# Editing a minibinder for a DUF4303 domain-containing protein

A cysteine in a loop, with acidic and aromatic residues nearby, marks this site on the DUF4303 domain-containing protein from Alloalcanivorax. A 76-residue minibinder meets it mainly through helices 3 and 4. Every structure and effect described here is a computed prediction, not a measurement.

Target sequence: MMADIAELQREIYEAIRAVKKQLDASLGDDPLFGFALGTDDDVRGVHHIAASESWVESNKVDYPEIGFVFTDWEQAGDDEAFAPISNRFRELMDMEYANSQDWGAARDQRFELLVRALIDCRKDGVFAATTLLDVGSTDPSEHMERLEMQAIERLNAPAMADRLAEALCLEAYRTGSS

Starting binder: SEFFDDVDIDVDELSDEELEEELADLALEYGEYEGIDDAEDFRDFFLDHANIYLRYAREKGIEIMMRRLHNIYRYR

The predicted pose of the binder on its target:
Amino acid sequence: MMADIAELQREIYEAIRAVKKQLDASLGDDPLFGFALGTDDDVRGVHHIAASESWVESNKVDYPEIGFVFTDWEQAGDDEAFAPISNRFRELMDMEYANSQDWGAARDQRFELLVRALIDCRKDGVFAATTLLDVGSTDPSEHMERLEMQAIERLNAPAMADRLAEALCLEAYRTGSS
Amino acid sequence: SEFFDDVDIDVDELSDEELEEELADLALEYGEYEGIDDAEDFRDFFLDHANIYLRYAREKGIEIMMRRLHNIYRYR
Repeated sequence: MMADIAELQREIYEAIRAVKKQLDASLGDDPLFGFALGTDDDVRGVHHIAASESWVESNKVDYPEIGFVFTDWEQAGDDEAFAPISNRFRELMDMEYANSQDWGAARDQRFELLVRALIDCRKDGVFAATTLLDVGSTDPSEHMERLEMQAIERLNAPAMADRLAEALCLEAYRTGSS
Repeated sequence: SEFFDDVDIDVDELSDEELEEELADLALEYGEYEGIDDAEDFRDFFLDHANIYLRYAREKGIEIMMRRLHNIYRYR
């Protein structure tokens, strides 16, 4: 009864496209500055958080890094498009708990599906090359911050990834003893 | 913000244990100032994640750390 990994990745991709279409309609002439998928420390679900260019411009006077910190952006989404995916993530998690001790690998795979879906969206032109993309936990842990550091390097050009790492306090995961 | 104008905590001088205690007290005061529905739960959320937020405070300062804590708390 578990969905194929490729099918789940496609479902996430289509949810992102649907949300992006809604954002385009609501933002009108105000371009999207950044788009992030938010999750939790167990990757039990997914929601989106977005920032428009005008919103970032208005807020950066008092907080110059605001455009690079997705948890501080204007809106945590009320995003029905992700509800089926979040339900499926919780179902997978419940099964893994009941049947497996390799909880961490399964959590990390769900995180990877989010990153791959955004990569595919960028490849297909859903997001402009300049749109900042991120995937991260809104319930932070060292492990999830390491995953986010890897994700921003895969999702963004190197200069943008460097800006994100500095703003999000992720530089330690590049230069740490491990 | 006016709340942070009177905060006098040296994030670089204090030990982790001292800074955690000071920032936990500050988080309670901040929660009350901002009208967070359960300011004690807000402080406890900081404590549950203290290793992360102590690093944020040392790297970005207390106001930015507290803003991030508050925004993340709202996602709960």

## Helices 3 and 4 against target Y63 and C169

Problem 1. Binder R67, on helix 4, rests against target Y63. What happens to predicted binding in the R67K variant?

Solution. It likely drops sharply, and the starting design stays. The variant has no reliable placement on the target. Lysine keeps the charge, so it may simply cover the aromatic ring less well.

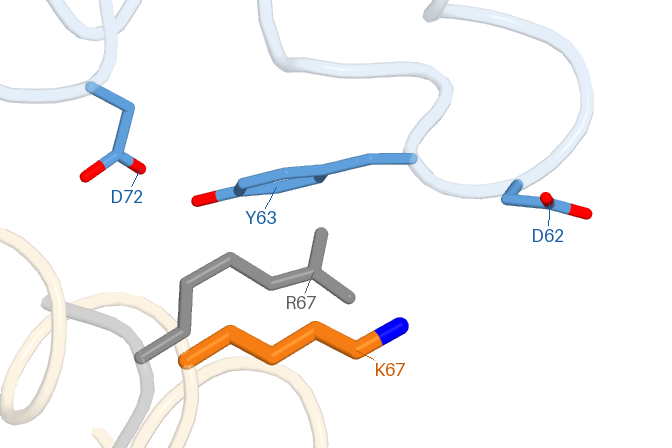
R67K near target D62, Y63 and D72, with the old side chain gray, the new one orange and target residues blue. Here and below, any dashes link polar atoms that lie close in one sampled model; some don't hold up in repeat predictions, and the text doesn't count them.

Problem 2. Binder Y56, on helix 3, hydrogen-bonds to target E145 and touches target C169. Can Y56L be regarded as beneficial for engaging the target?

Solution. No, it is predicted to be very detrimental and is dropped. The binding arrangement becomes uncertain. Leucine may fit poorly beside target C169 in this design, though no dependable contacts remain to show why.

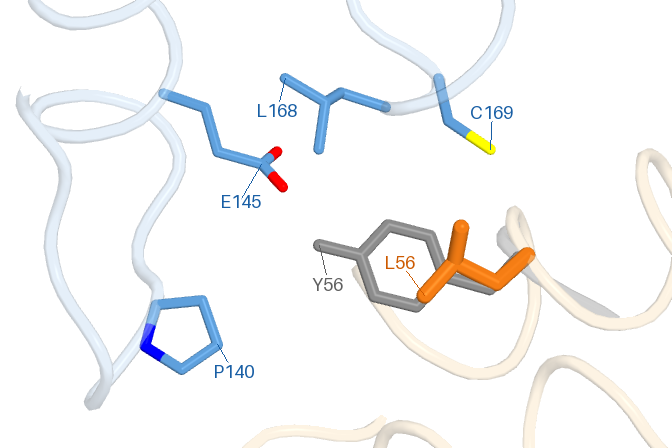
Y56L overlaid on the earlier pose, near target P140, E145, L168 and C169.

Problem 3. Binder R68, on helix 4, hydrogen-bonds to the target's Y63 and A167 backbone, and lies against its V69. Would R68Y be a step backward?

Solution. Yes, predicted binding worsens greatly, so R68 stays. No convincing complex emerges. A rigid, neutral ring probably cannot reproduce the hydrogen bonds made at arginine's tip.

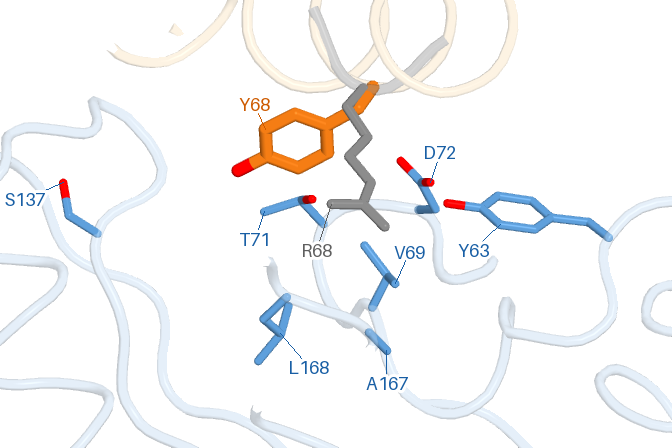
R68Y overlaid on the earlier pose, with target residues including Y63, V69 and A167.

## Helix 4 near target T71, helix 3 near target E145

Problem 4. Binder H70, on helix 4, makes no consistent contact with the target. What happens to predicted binding with H70K?

Solution. It likely goes up, and H70K joins the best design so far. K70 has no steady partner either, and binder H49 loses its hydrogen bond to the target's P140 backbone. The contacts do not explain the gain, although extra positive charge may suit an acidic target.

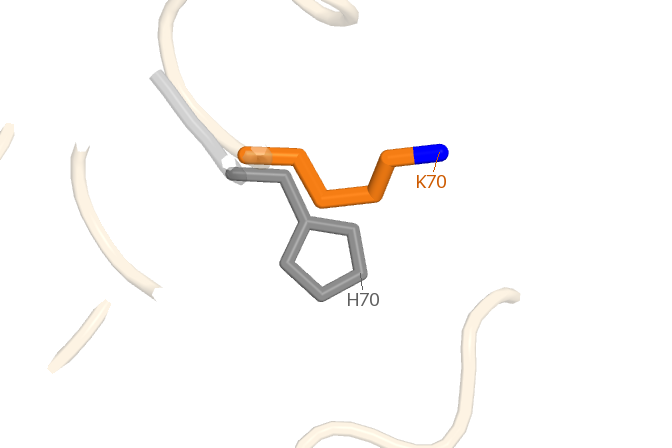
H70K, with no target residue close enough to draw.

Problem 5. Binder N71, on helix 4, sits against target D72 and hydrogen-bonds to it. Can N71R be regarded as beneficial?

Solution. No, it is predicted to do severe harm, and N71 stays. The binder's position becomes unreliable. Arginine could in principle pair with aspartate, but it may be too long for a space that suits asparagine.

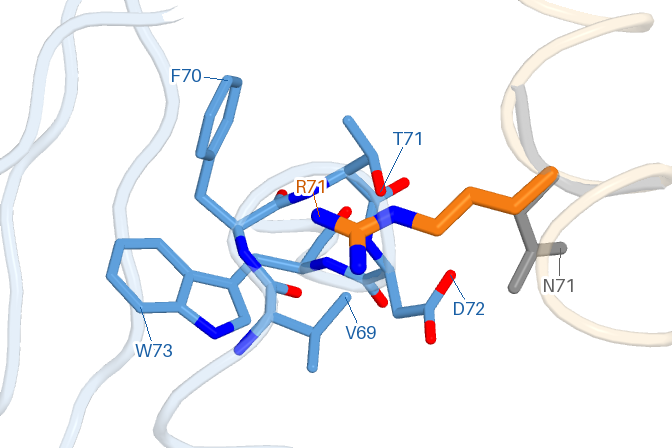
N71R overlaid on the earlier pose, with target residues including T71, D72 and W73.

Problem 6. Binder R55, on helix 3, forms a salt bridge with target E145 and hydrogen-bonds to the target's Y173 and C169 backbone. Would R55M set the binder back?

Solution. Yes, expected binding is far worse, and the edit is discarded. The variant finds no clear placement. Methionine is long and flexible but has neither charge nor hydrogen-bond donors, which probably accounts for the loss.

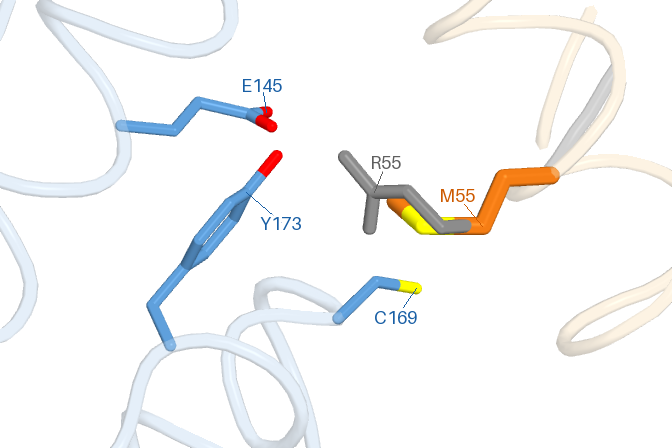
R55M overlaid on the earlier pose, near target E145, C169 and Y173.

Problem 7. In the best design so far, binder I72 on helix 4 touches target T71. How does predicted binding respond to I72R?

Solution. It likely rises, and I72R is carried forward with H70K. R72 lies against both T71 and P140 of the target. Binder H49 regains its bond to the target's P140 backbone, and binder R74 gains one to the target's T71 backbone, while binder Y75 loses touch with that threonine. The longer side chain may help by spanning these target loops.

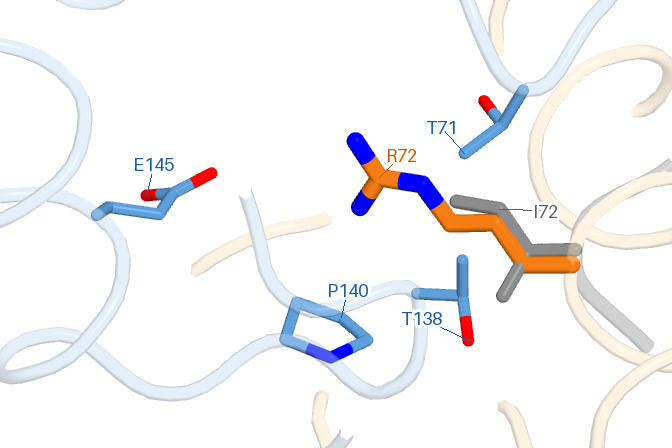
I72R near target T71, T138, P140 and E145.

Problem 8. Binder R74, on helix 4, now hydrogen-bonds to the backbone of target T71. Does R74K benefit engagement of the target?

Solution. No, it is predicted to be inconsequential, so R74 stays. K74 holds no consistent target contact, and binder I52 loses touch with target P140 and S141. These interactions apparently contribute little here.

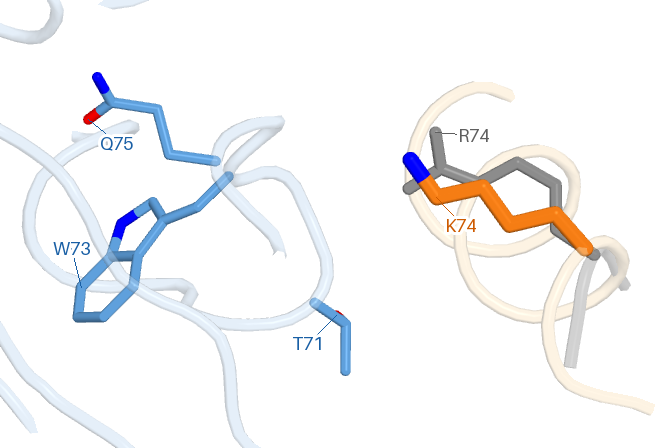
R74K near target T71, W73 and Q75.

## Helix 3 beside the target cysteine

Problem 9. Binder R55 retains its salt bridge to target E145 and its hydrogen bonds to the target's C169 backbone and Y173, and now also leans on that tyrosine. Would R55Y be a step backward?

Solution. Yes, modelled binding worsens steeply, and R55 is retained. No trustworthy arrangement is found. Tyrosine can donate a hydrogen bond, but that presumably cannot make up for arginine's charge and geometry.

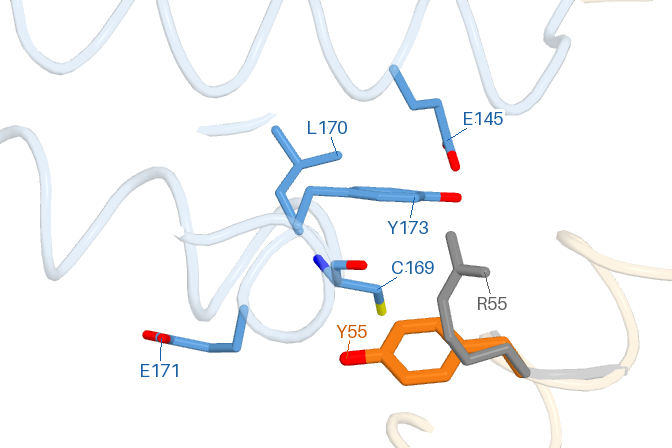
R55Y overlaid on the earlier pose, with target residues including E145, C169 and Y173.

Problem 10. Binder E59, on helix 3, rests against target C169. What happens to predicted binding in the E59S variant?

Solution. It likely stays put, and the edit is not adopted. The shorter serine only grazes target C169, suggesting that neither glutamate's reach nor its charge matters much here.

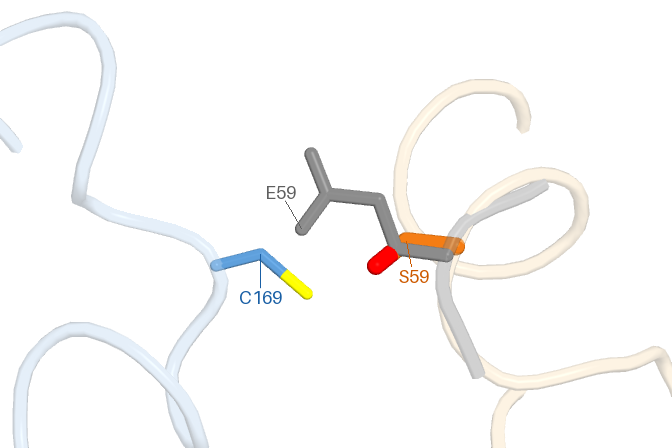
E59S beside target C169.

Problem 11. Binder R55 still links target E145, C169 and Y173. Can R55A be counted as beneficial?

Solution. No, it is predicted to be highly detrimental and is set aside. The complex is again poorly defined. Since small alanine fares badly just as methionine and tyrosine do, the likely cause is the missing guanidinium group more than crowding.

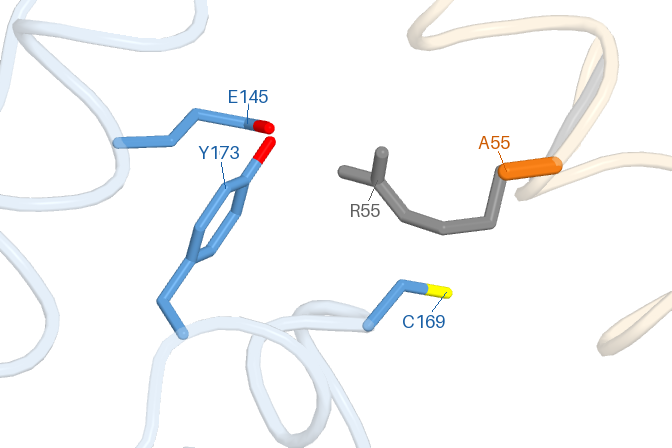
R55A overlaid on the earlier pose, near target E145, C169 and Y173.

## The surface from target Y63 to C169

Problem 12. Binder R68 touches target V69 and hydrogen-bonds to the target's Y63 and A167 backbone. Would R68K move the binder backward?

Solution. Yes, predicted binding is much weaker, so R68 remains. The variant cannot be placed with confidence. Taken with R68Y, this suggests that the position needs arginine's reach and branched hydrogen-bonding tip, beyond positive charge alone.

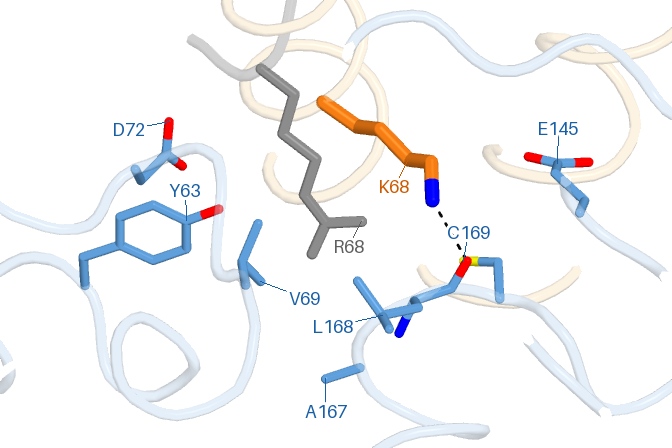
R68K with target residues including Y63, V69 and A167.

Problem 13. Binder R67 still lies against target Y63. What does R67M do to predicted binding?

Solution. It likely leaves it about level, and R67 is kept. Methionine maintains the contact with target Y63, so charge seems dispensable. Its sulfur-bearing chain, like arginine's flat tip, may cover the ring better than lysine does, although lysine is tested on a different background in round 1.

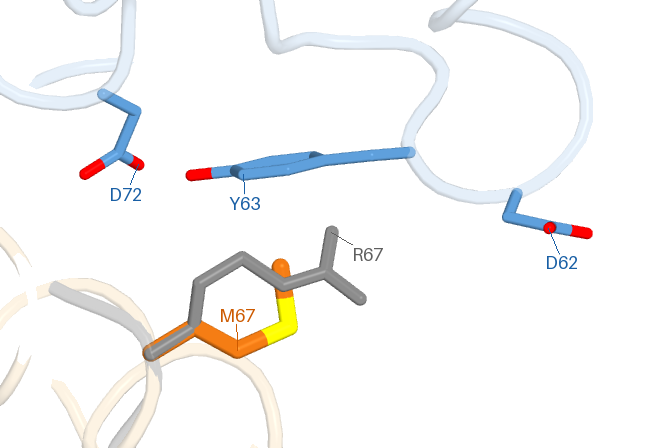
R67M near target D62, Y63 and D72.

Problem 14. Binder K60, on helix 3, forms a salt bridge with target E65, hydrogen-bonds to the target's E166 backbone and touches its A167 and C169. Is K60A beneficial for engagement?

Solution. No, it is predicted to be very damaging, and K60 stays. No dependable complex results. Alanine lacks both the charged tip and the long stem, so it probably removes a link between separate stretches of the target.

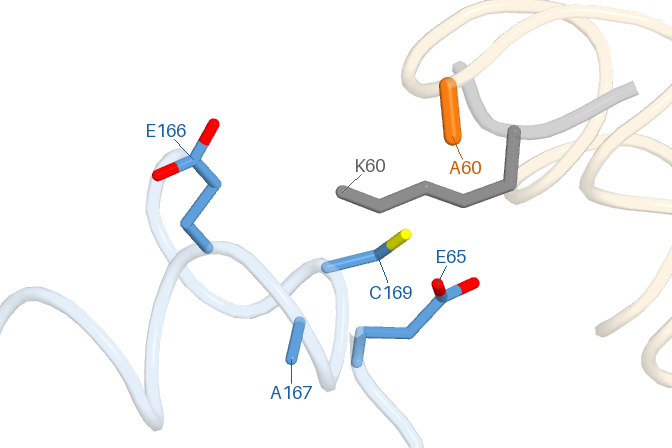
K60A overlaid on the earlier pose, near target E65, E166, A167 and C169.

Problem 15. Binder Y56 still hydrogen-bonds to target E145 and contacts target C169. Would Y56I be a step backward?

Solution. No, it is a predicted step forward, and Y56I is kept. I56 rests against target C169 without the bond to target E145. Binder H49 loses its bond to the target's P140 backbone, binder I52 leaves that proline, and binder R55 stops leaning on target Y173.

Tyrosine's hydrogen bond thus seems unnecessary, but these losses do not explain the gain. Isoleucine branches closer to the backbone than leucine and may fit better. However, Y56L in round 2 lacks H70K and I72R, so the comparison does not isolate shape.

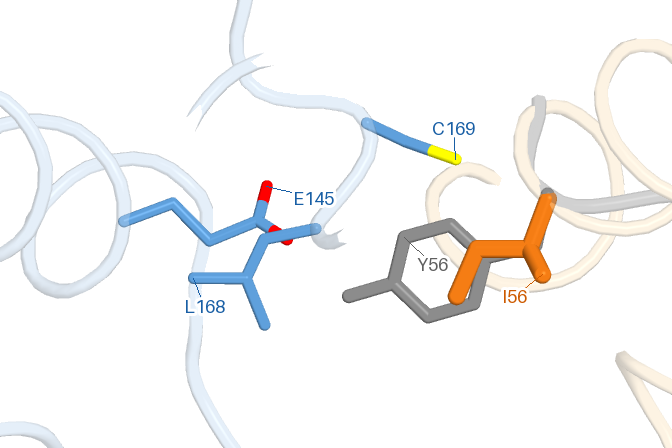
Y56I near target E145, L168 and C169.

## The whole interface

The best design overall carries Y56I, H70K and I72R. It has a confidently modelled interface and is predicted to bind far better than the start.

Final binder: SEFFDDVDIDVDELSDEELEEELADLALEYGEYEGIDDAEDFRDFFLDHANIYLRIAREKGIEIMMRRLKNRYRYR

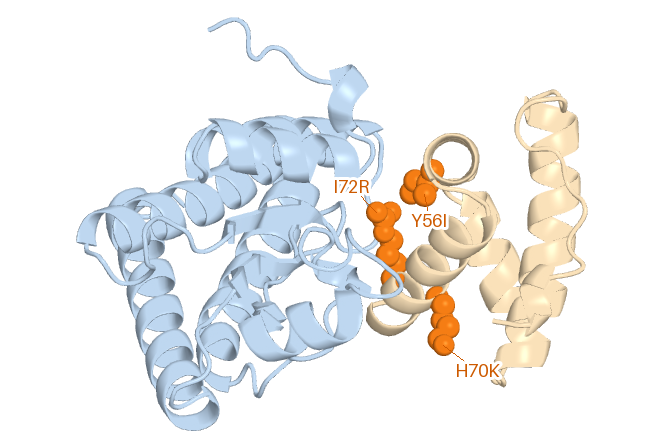
The final complex, with the target pale blue, the binder pale orange and the side chains changed by Y56I, H70K and I72R as orange spheres.

The predictions favor a binder that offers long, basic side chains to this target's acidic groups and backbone. On the binder, that means R55 facing target E145, C169 and Y173, K60 facing target E65 and E166, and R68 facing the target's A167 backbone and, in the final design, its E65. They also favor compact asparagine over arginine at binder position 71, beside target D72.

Around that core, the favored binder residues are isoleucine at 56 against the target cysteine, arginine at 72 across target T71, T138 and P140, and lysine at 70 despite its lack of steady contact. E59S, R67M and R74K appear tolerated. The predictions argue against replacing binder R55 or R68, trimming K60, or assuming that similar side chains are interchangeable, as R67K and R68K caution, along with the contrast between Y56L and Y56I.